# Shaping a nanobody against an ABM domain

The target is an ABM domain-containing protein from Rhodospirillales.

Target sequence: MSSSVYEIVVYQVTNRESAITARRKAMEATKSYPGFRAYRPLNGLEPLNLMADLIEWDDYESAKAAGEKVKSDPAFAEIFAQISDFKLLAHFTSGKLLSSVDA

Starting nanobody, numbered sequentially rather than by an antibody scheme: EVQLLESGGGLVQPGGSLRLSCAASGRTFLFFLMAWFRQAPGKERELVSEIFLEINIKYADSVKGRFTISRDNSKNTLYLQMNSLKPEDTAVYYCNAVDLRSPNREDYWGQGTLVTVSS

The two are predicted to dock like this:
Amino acid sequence: MSSSVYEIVVYQVTNRESAITARRKAMEATKSYPGFRAYRPLNGLEPLNLMADLIEWDDYESAKAAGEKVKSDPAFAEIFAQISDFKLLAHFTSGKLLSSVDA
Amino acid sequence: EVQLLESGGGLVQPGGSLRLSCAASGRTFLFFLMAWFRQAPGKERELVSEIFLEINIKYADSVKGRFTISRDNSKNTLYLQMNSLKPEDTAVYYCNAVDLRSPNREDYWGQGTLVTVSS
């Protein structure tokens, strides 16, 4: 599986602890979506109420279908209610990884 | 509470253009599924277009290529640009908003704005 699509979502929330709990509910629902690969929840350091999600899908069609399914899935209601400032939802392909262990 | 107010309807000749607006009052509607519906005399209300997060957009087949839905979240306003209008587009156009932050999927409707396409 060489080619996947990354979804990046960035937002601020009204209550960090409540939002982390609400996000977990959305994560568990997303896990069952066709083409789901991985979900990395990210918690802001400055400001502390910043949050982000990094989600990996098999392909762009899977990511688009997930966006349609979210419109009818009540598992997202709680996290949506926590968001005070929405900053980004976008899809990407990956470039070549550069890491500290590459020769 | 969310209140929706449509504007921009009117009388236009076939081939003309109109831009409808739907102003939402109250809270931000970012996580609302926003839509335009229309109802012609003697017909059932039908979906024209819907939009979520500016990137998830759907159109009825009868309006594809002629109508464009958009939203401006800073103004809490939904738009419908209608080009190449036909007599068949004559209807009362309604703004609809579904609150996806509610597990009950509570929705709201505007009062409608009349669009008449005739010579």

All structures and binding changes here are computational predictions, not experimental observations.

## Round 1

With the starting nanobody as the reference, what do F29G in its CDR1 loop and L53F and I55S in CDR2 do?

Result: The set is predicted to be beneficial and becomes the reference. Binder L53 touched only target F86, whereas F53 also reaches F80 and L89, plausibly because a ring covers more of this hydrophobic patch. S55 keeps little of isoleucine's contact with target L89, and position 29 has no steady contact either way. Elsewhere, binder F52 trades target F80 for V70, and binder K58 gains a salt bridge to target E68 while nearing the like-charged K71.

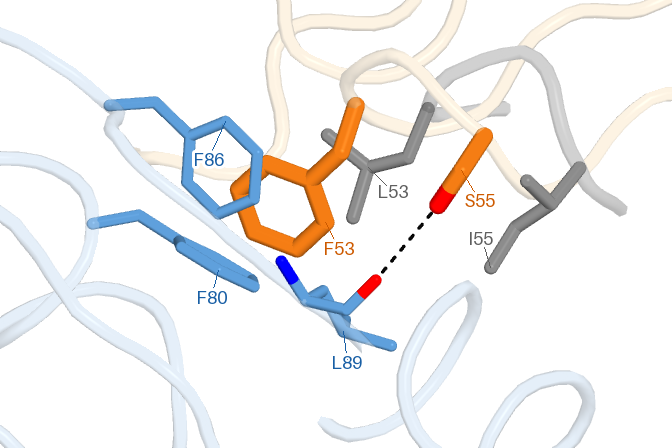
L53F and I55S beside target F80, F86 and L89, with old side chains gray, new ones orange and target residues blue. Only one of the repeated predictions is pictured each time, with dashes for its possible hydrogen bonds; the discussion ignores those that don't recur across predictions.

## Round 2

What about L33Q in CDR1, with E50D and F53V in CDR2?

Result: These replacements are predicted to be strongly deleterious, so the reference stays. No reliable pose emerges, leaving only the old contacts to reason from. Binder L33 lay against target K71, and binder E50 paired with that lysine's charge. A shorter acid may not reach it, and valine probably covers less of the hydrophobic patch.

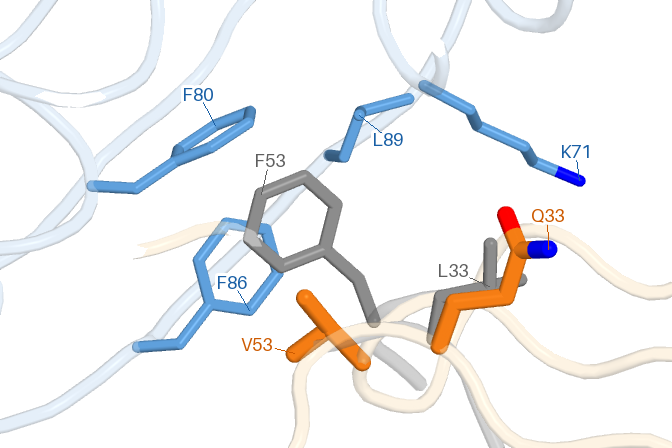
F53V and L33Q with target K71, F80, F86 and L89.

## Round 3

How does the design respond to L100W and P103D in CDR3?

Result: The pair is predicted to be beneficial and is carried forward. Binder L100 touched target K71 and F80; W100 instead lies across S72, D73, P74 and A77, a helix-and-loop surface that may suit a broad ring. Binder P103 rested on target A77, while D103 only grazes P74. Binder F32 and F52 gain contacts as R101 and R105 lose some, so the benefit may reflect a wider rearrangement.

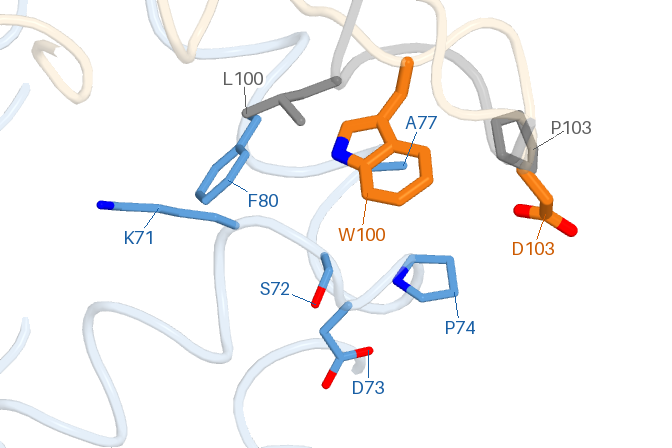
L100W and P103D by target S72, D73, P74 and A77, with the old binder laid onto the new pose.

## Round 4

What follows from L30K and F32Y in CDR1, S55I in CDR2 and S102G in CDR3?

Result: A beneficial effect is predicted, and this becomes the reference. Binder K30 hydrogen-bonds to the backbone of target S84, a residue leucine merely touched. Y32 keeps the ring contacts with target K71 and F80 and adds a hydrogen bond to the K71 backbone. The restored I55 sits against target F86 and L89, G102 gives up a marginal contact, and binder N56 gains a hydrogen bond to target K71. The added bonds plausibly help, but no replacement can be credited alone.

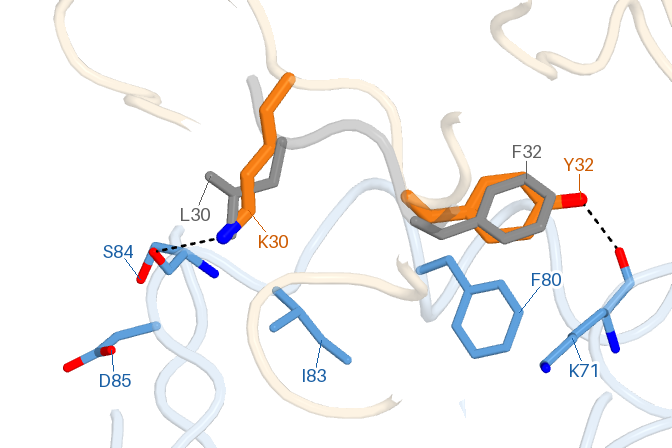
F32Y and L30K near target K71, F80 and S84.

## Round 5

Suppose the binder takes Y32S, L33Q, F52Y and I55L: what happens?

Result: The combination is predicted to be strongly deleterious and is dropped. It cannot be placed with confidence. In the reference, binder Y32, L33 and F52 all press against target K71. Lysine has a long hydrocarbon stem, and smaller or more polar neighbors may enclose it poorly.

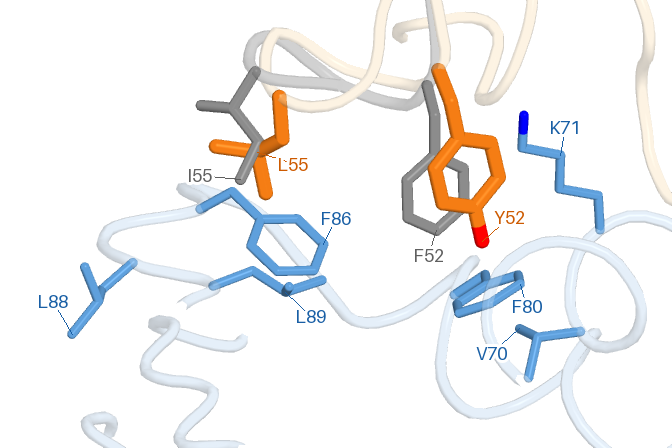
F52Y and I55L among target K71, F80, F86 and L89.

## Round 6

What if F53L and W100L return two binder positions to leucine?

Result: The predicted effect is strongly deleterious, and the reference holds. L53 keeps target F80 and F86 but loses I83. L100 touches everything tryptophan did, plus target F80, so its list of neighbors does not explain the decline. Binder K30 and N56 lose their hydrogen bonds, although R105 gains one to target S72. Perhaps the larger rings help seat the rest of the interface.

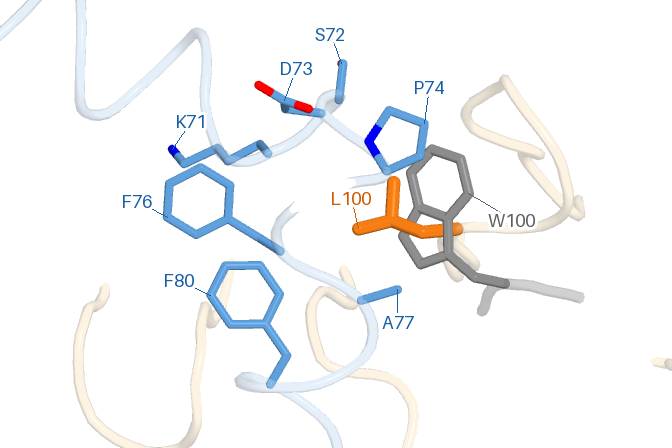
W100L against target S72, D73, P74, A77 and F80.

## Round 7

How do F53L and W100L fare alongside E54G in CDR2?

Result: This set is also predicted to be strongly deleterious and is not kept. Binder E54 only brushed target F86, and glycine makes no steady contact. L100 now touches just target A77 and F80, while L53 again loses target I83. The leucine pair shared with round 6 is the likely cause, though neither round separates its members.

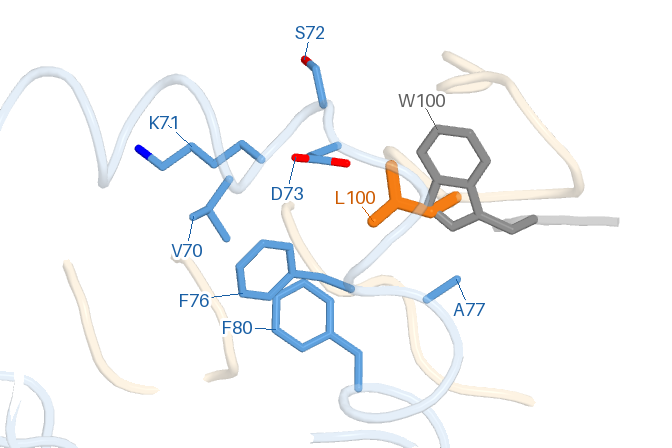
W100L with target S72, D73, A77 and F80.

## Round 8

What would you expect from E54W and N56E in CDR2, plus D103L in CDR3?

Result: The change is predicted to be neutral, leaving the reference in place. Binder W54 spreads along target strand residues S84, D85 and F86 and hydrogen-bonds to the F86 backbone. E56 turns a hydrogen bond with target K71 into a salt bridge, and L103 settles against target P74. Binder K30 loses its backbone bond, which may offset these gains. More contact need not mean better predicted binding.

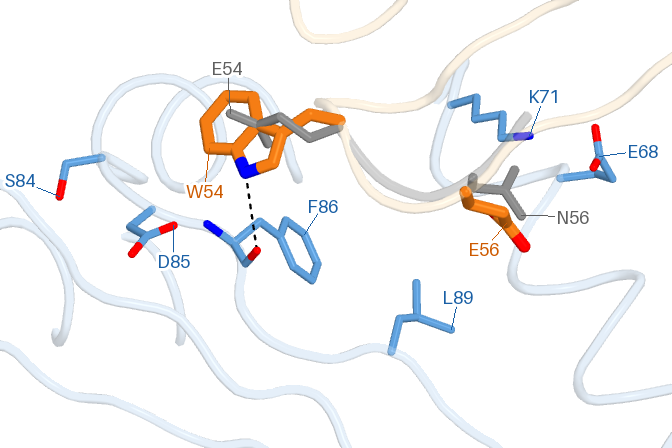
E54W and N56E beside target K71, S84, D85 and F86.

## Round 9

And if E54W comes with Y32E and E50Q?

Result: Together they are predicted to be strongly deleterious and are discarded. There is no dependable pose. Binder position 32 loses the ring that met target K71 and F80, and uncharged Q50 cannot form a salt bridge to K71. Since E54W was tolerated in round 8, these two are the likelier causes.

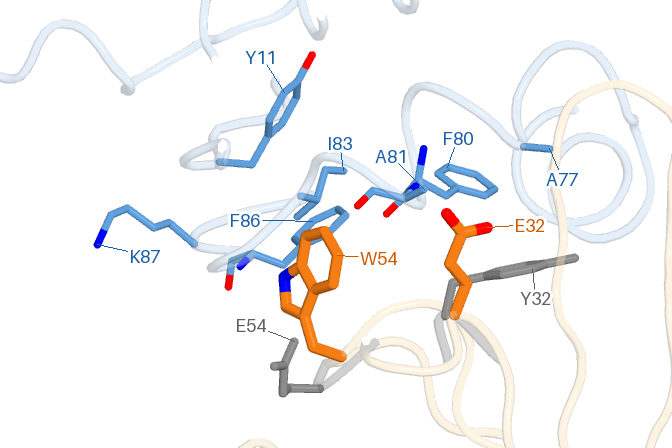
E54W and Y32E near target F80, I83 and F86, with the variant laid onto the earlier design's pose.

## Round 10

Where do W100R and D103W take the design?

Result: The pair is predicted to be strongly deleterious; the reference stands. Binder W100 covered target S72, D73, P74 and A77, while D103 hardly met the target. Flexible, charged arginine may be a poor substitute for that ring, and a tryptophan at 103 apparently does not compensate, though the new placement is uncertain.

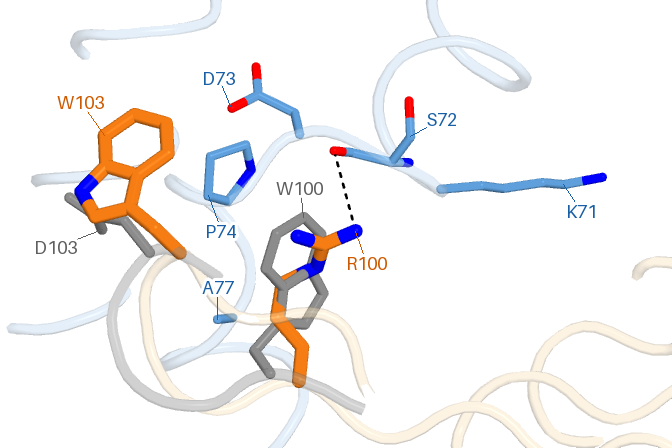
W100R and D103W by target S72, D73, P74 and A77.

## Round 11

What comes of F52W with D103V?

Result: A strongly deleterious effect is predicted, and neither is kept. Binder W52 retains target K71 and F80 and adds V70, F86 and L89, while position 103 still only skims target P74. However, binder K30 and Y32 lose their backbone hydrogen bonds, and Y32 no longer rests on target K71. The bulkier ring may gain its contacts by displacing CDR1.

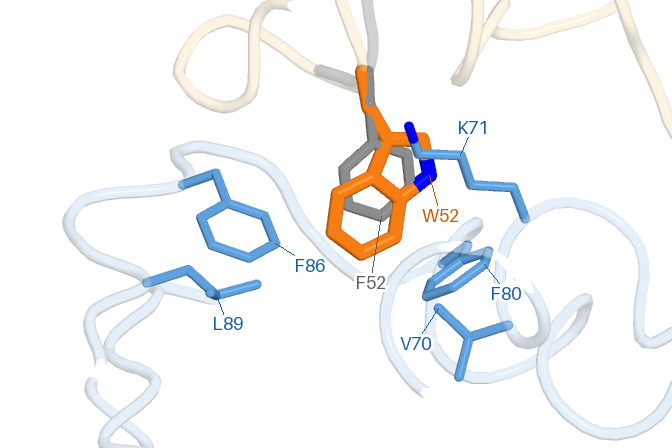
F52W among target V70, K71, F80, F86 and L89.

## Round 12

How does the binder take to Y32E, F53Y, I55F and K58H?

Result: These are predicted to be strongly deleterious and are set aside. No convincing complex is modelled. Binder Y32 again loses its ring, and mostly uncharged histidine is unlikely to keep the salt bridge from K58 to target E68. Added polarity at 53 and bulk at 55 may also fit poorly around target F86.

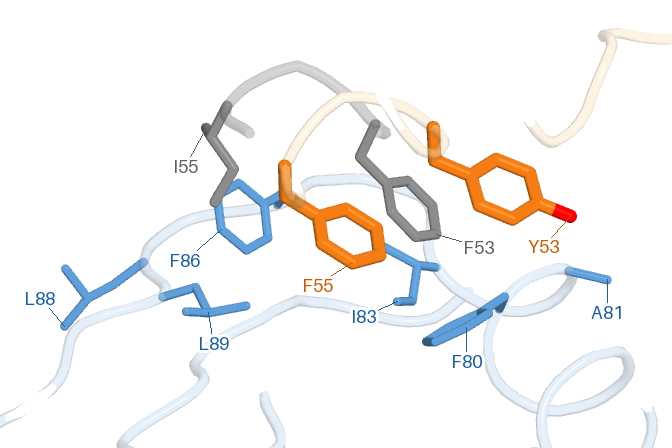
F53Y and I55F facing target F80, I83, F86 and L89.

## Round 13

What is your guess for L33G, F52R and F53Y?

Result: The trio is predicted to be strongly deleterious, so the reference is unchanged. The pose is unresolved, but binder L33 and F52 both flanked target K71. Glycine removes one supporting side chain, and arginine could put a repelling charge beside the lysine.

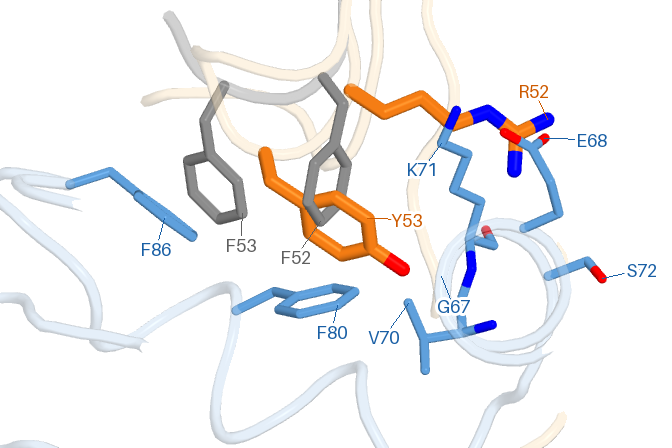
F53Y and F52R near target K71, F80 and F86, with the variant laid onto the earlier design's pose.

## Round 14

What do two histidines in CDR2, F52H and K58H, bring?

Result: They are predicted to be strongly deleterious and are not adopted. Histidine is smaller and more polar than binder F52, which lay against target K71 and F80, and K58H probably forfeits the salt bridge to target E68. With no trustworthy pose, either explanation remains open.

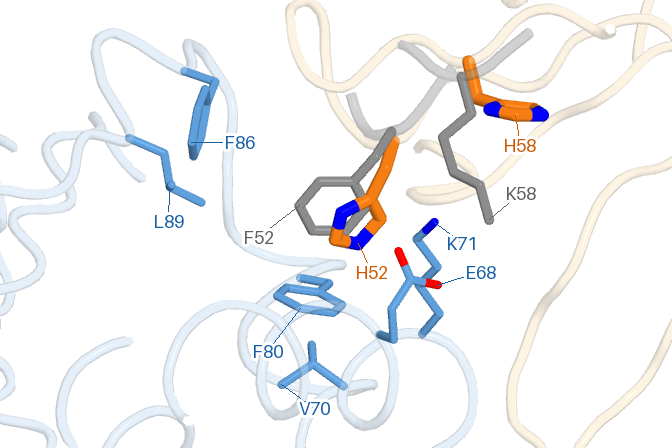
F52H and K58H beside target E68, K71 and F80.

## Round 15

How about K30Q and Y32I in CDR1?

Result: The prediction is strongly deleterious, and the reference remains. Binder K30 and Y32 bonded to the target backbone at S84 and K71. Glutamine could still donate a hydrogen bond, but isoleucine has neither hydroxyl nor ring. That casts suspicion on Y32I, although the variant has no reliable placement.

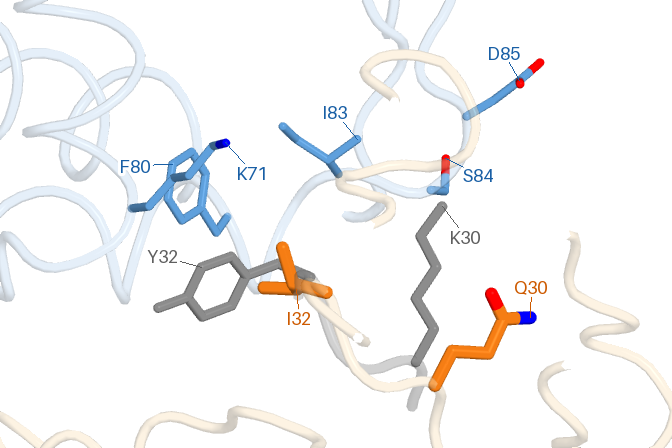
Y32I and K30Q with target K71, F80 and S84.

## Round 16

What happens with L33F, F52G, F53L and K58M?

Result: This group is predicted to be strongly deleterious and is left behind. No clear binding mode appears. CDR2 loses both rings that met target F80, along with the charge that paired with target E68. A new ring at binder position 33 seems unable to make up for that, and might itself crowd target K71.

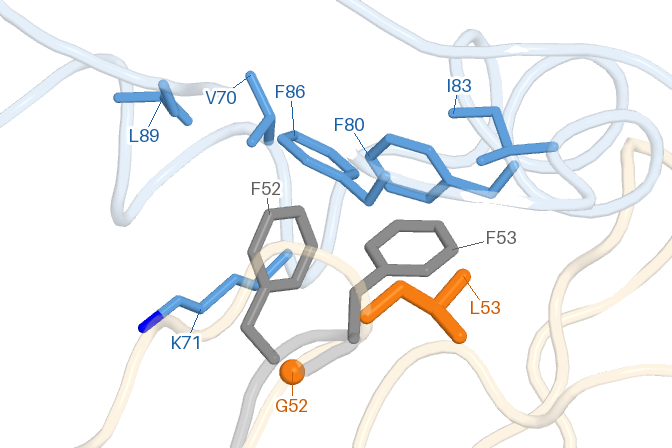
F53L and F52G by target K71, F80 and F86, with the variant laid onto the earlier design's pose.

## Round 17

What effect do L33T, F53L and E54Q have?

Result: The replacements are predicted to be strongly deleterious and are not retained. The pose is too uncertain to read. Threonine may cover target K71 less well than binder L33 did, and F53L lost target I83 in earlier rounds. Binder E54 made little contact, so its replacement probably matters least.

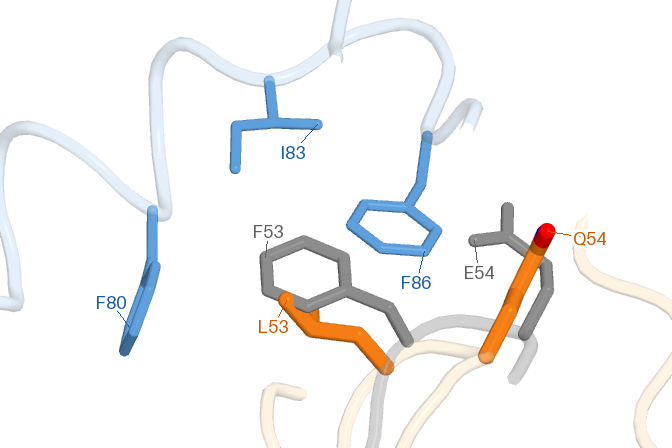
F53L and E54Q near target F80, I83 and F86.

## What the predictions favor

The best design is the reference from round 4, carrying F29G, L30K, F32Y, L53F, L100W, S102G and P103D. Together these are predicted to be strongly beneficial relative to the start, with moderate confidence in the modelled interface.

Final sequence: EVQLLESGGGLVQPGGSLRLSCAASGRTGKFYLMAWFRQAPGKERELVSEIFFEINIKYADSVKGRFTISRDNSKNTLYLQMNSLKPEDTAVYYCNAVDWRGDNREDYWGQGTLVTVSS

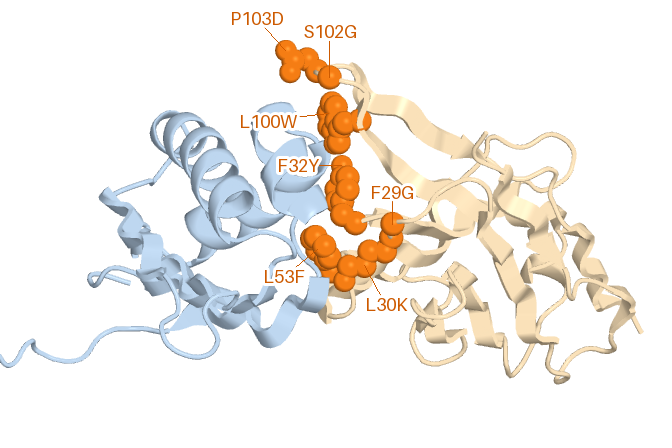
The whole final complex, with the target pale blue, the binder pale orange and side chains that differ from the start as orange spheres.

The predictions favor surrounding target K71 with both nonpolar and polar partners. On the binder, that means leucine at 33, phenylalanine at 52, a backbone-bonding tyrosine at 32, an acid at 50 and a hydrogen-bond acceptor at 56. Binder K58 pairs with target E68, and binder K30 reaches the target backbone at S84.

For the target's hydrophobic patch of F80, I83, F86 and L89, they favor phenylalanine at binder position 53, accompanied in the best design by I55. For the target surface from S72 to A77, they favor a broad tryptophan at binder position 100. Binder positions 54 and 103 appear more permissive.

They disfavor removing the binder's rings at 32, 52, 53 or 100, making 52 bulkier or more polar, making 33 small or polar, and neutralizing 50 or 58. Every round combines replacements, so each of these preferences is an inference. Above all, they argue against adding contacts at the expense of the existing hydrogen bonds to the target's backbone.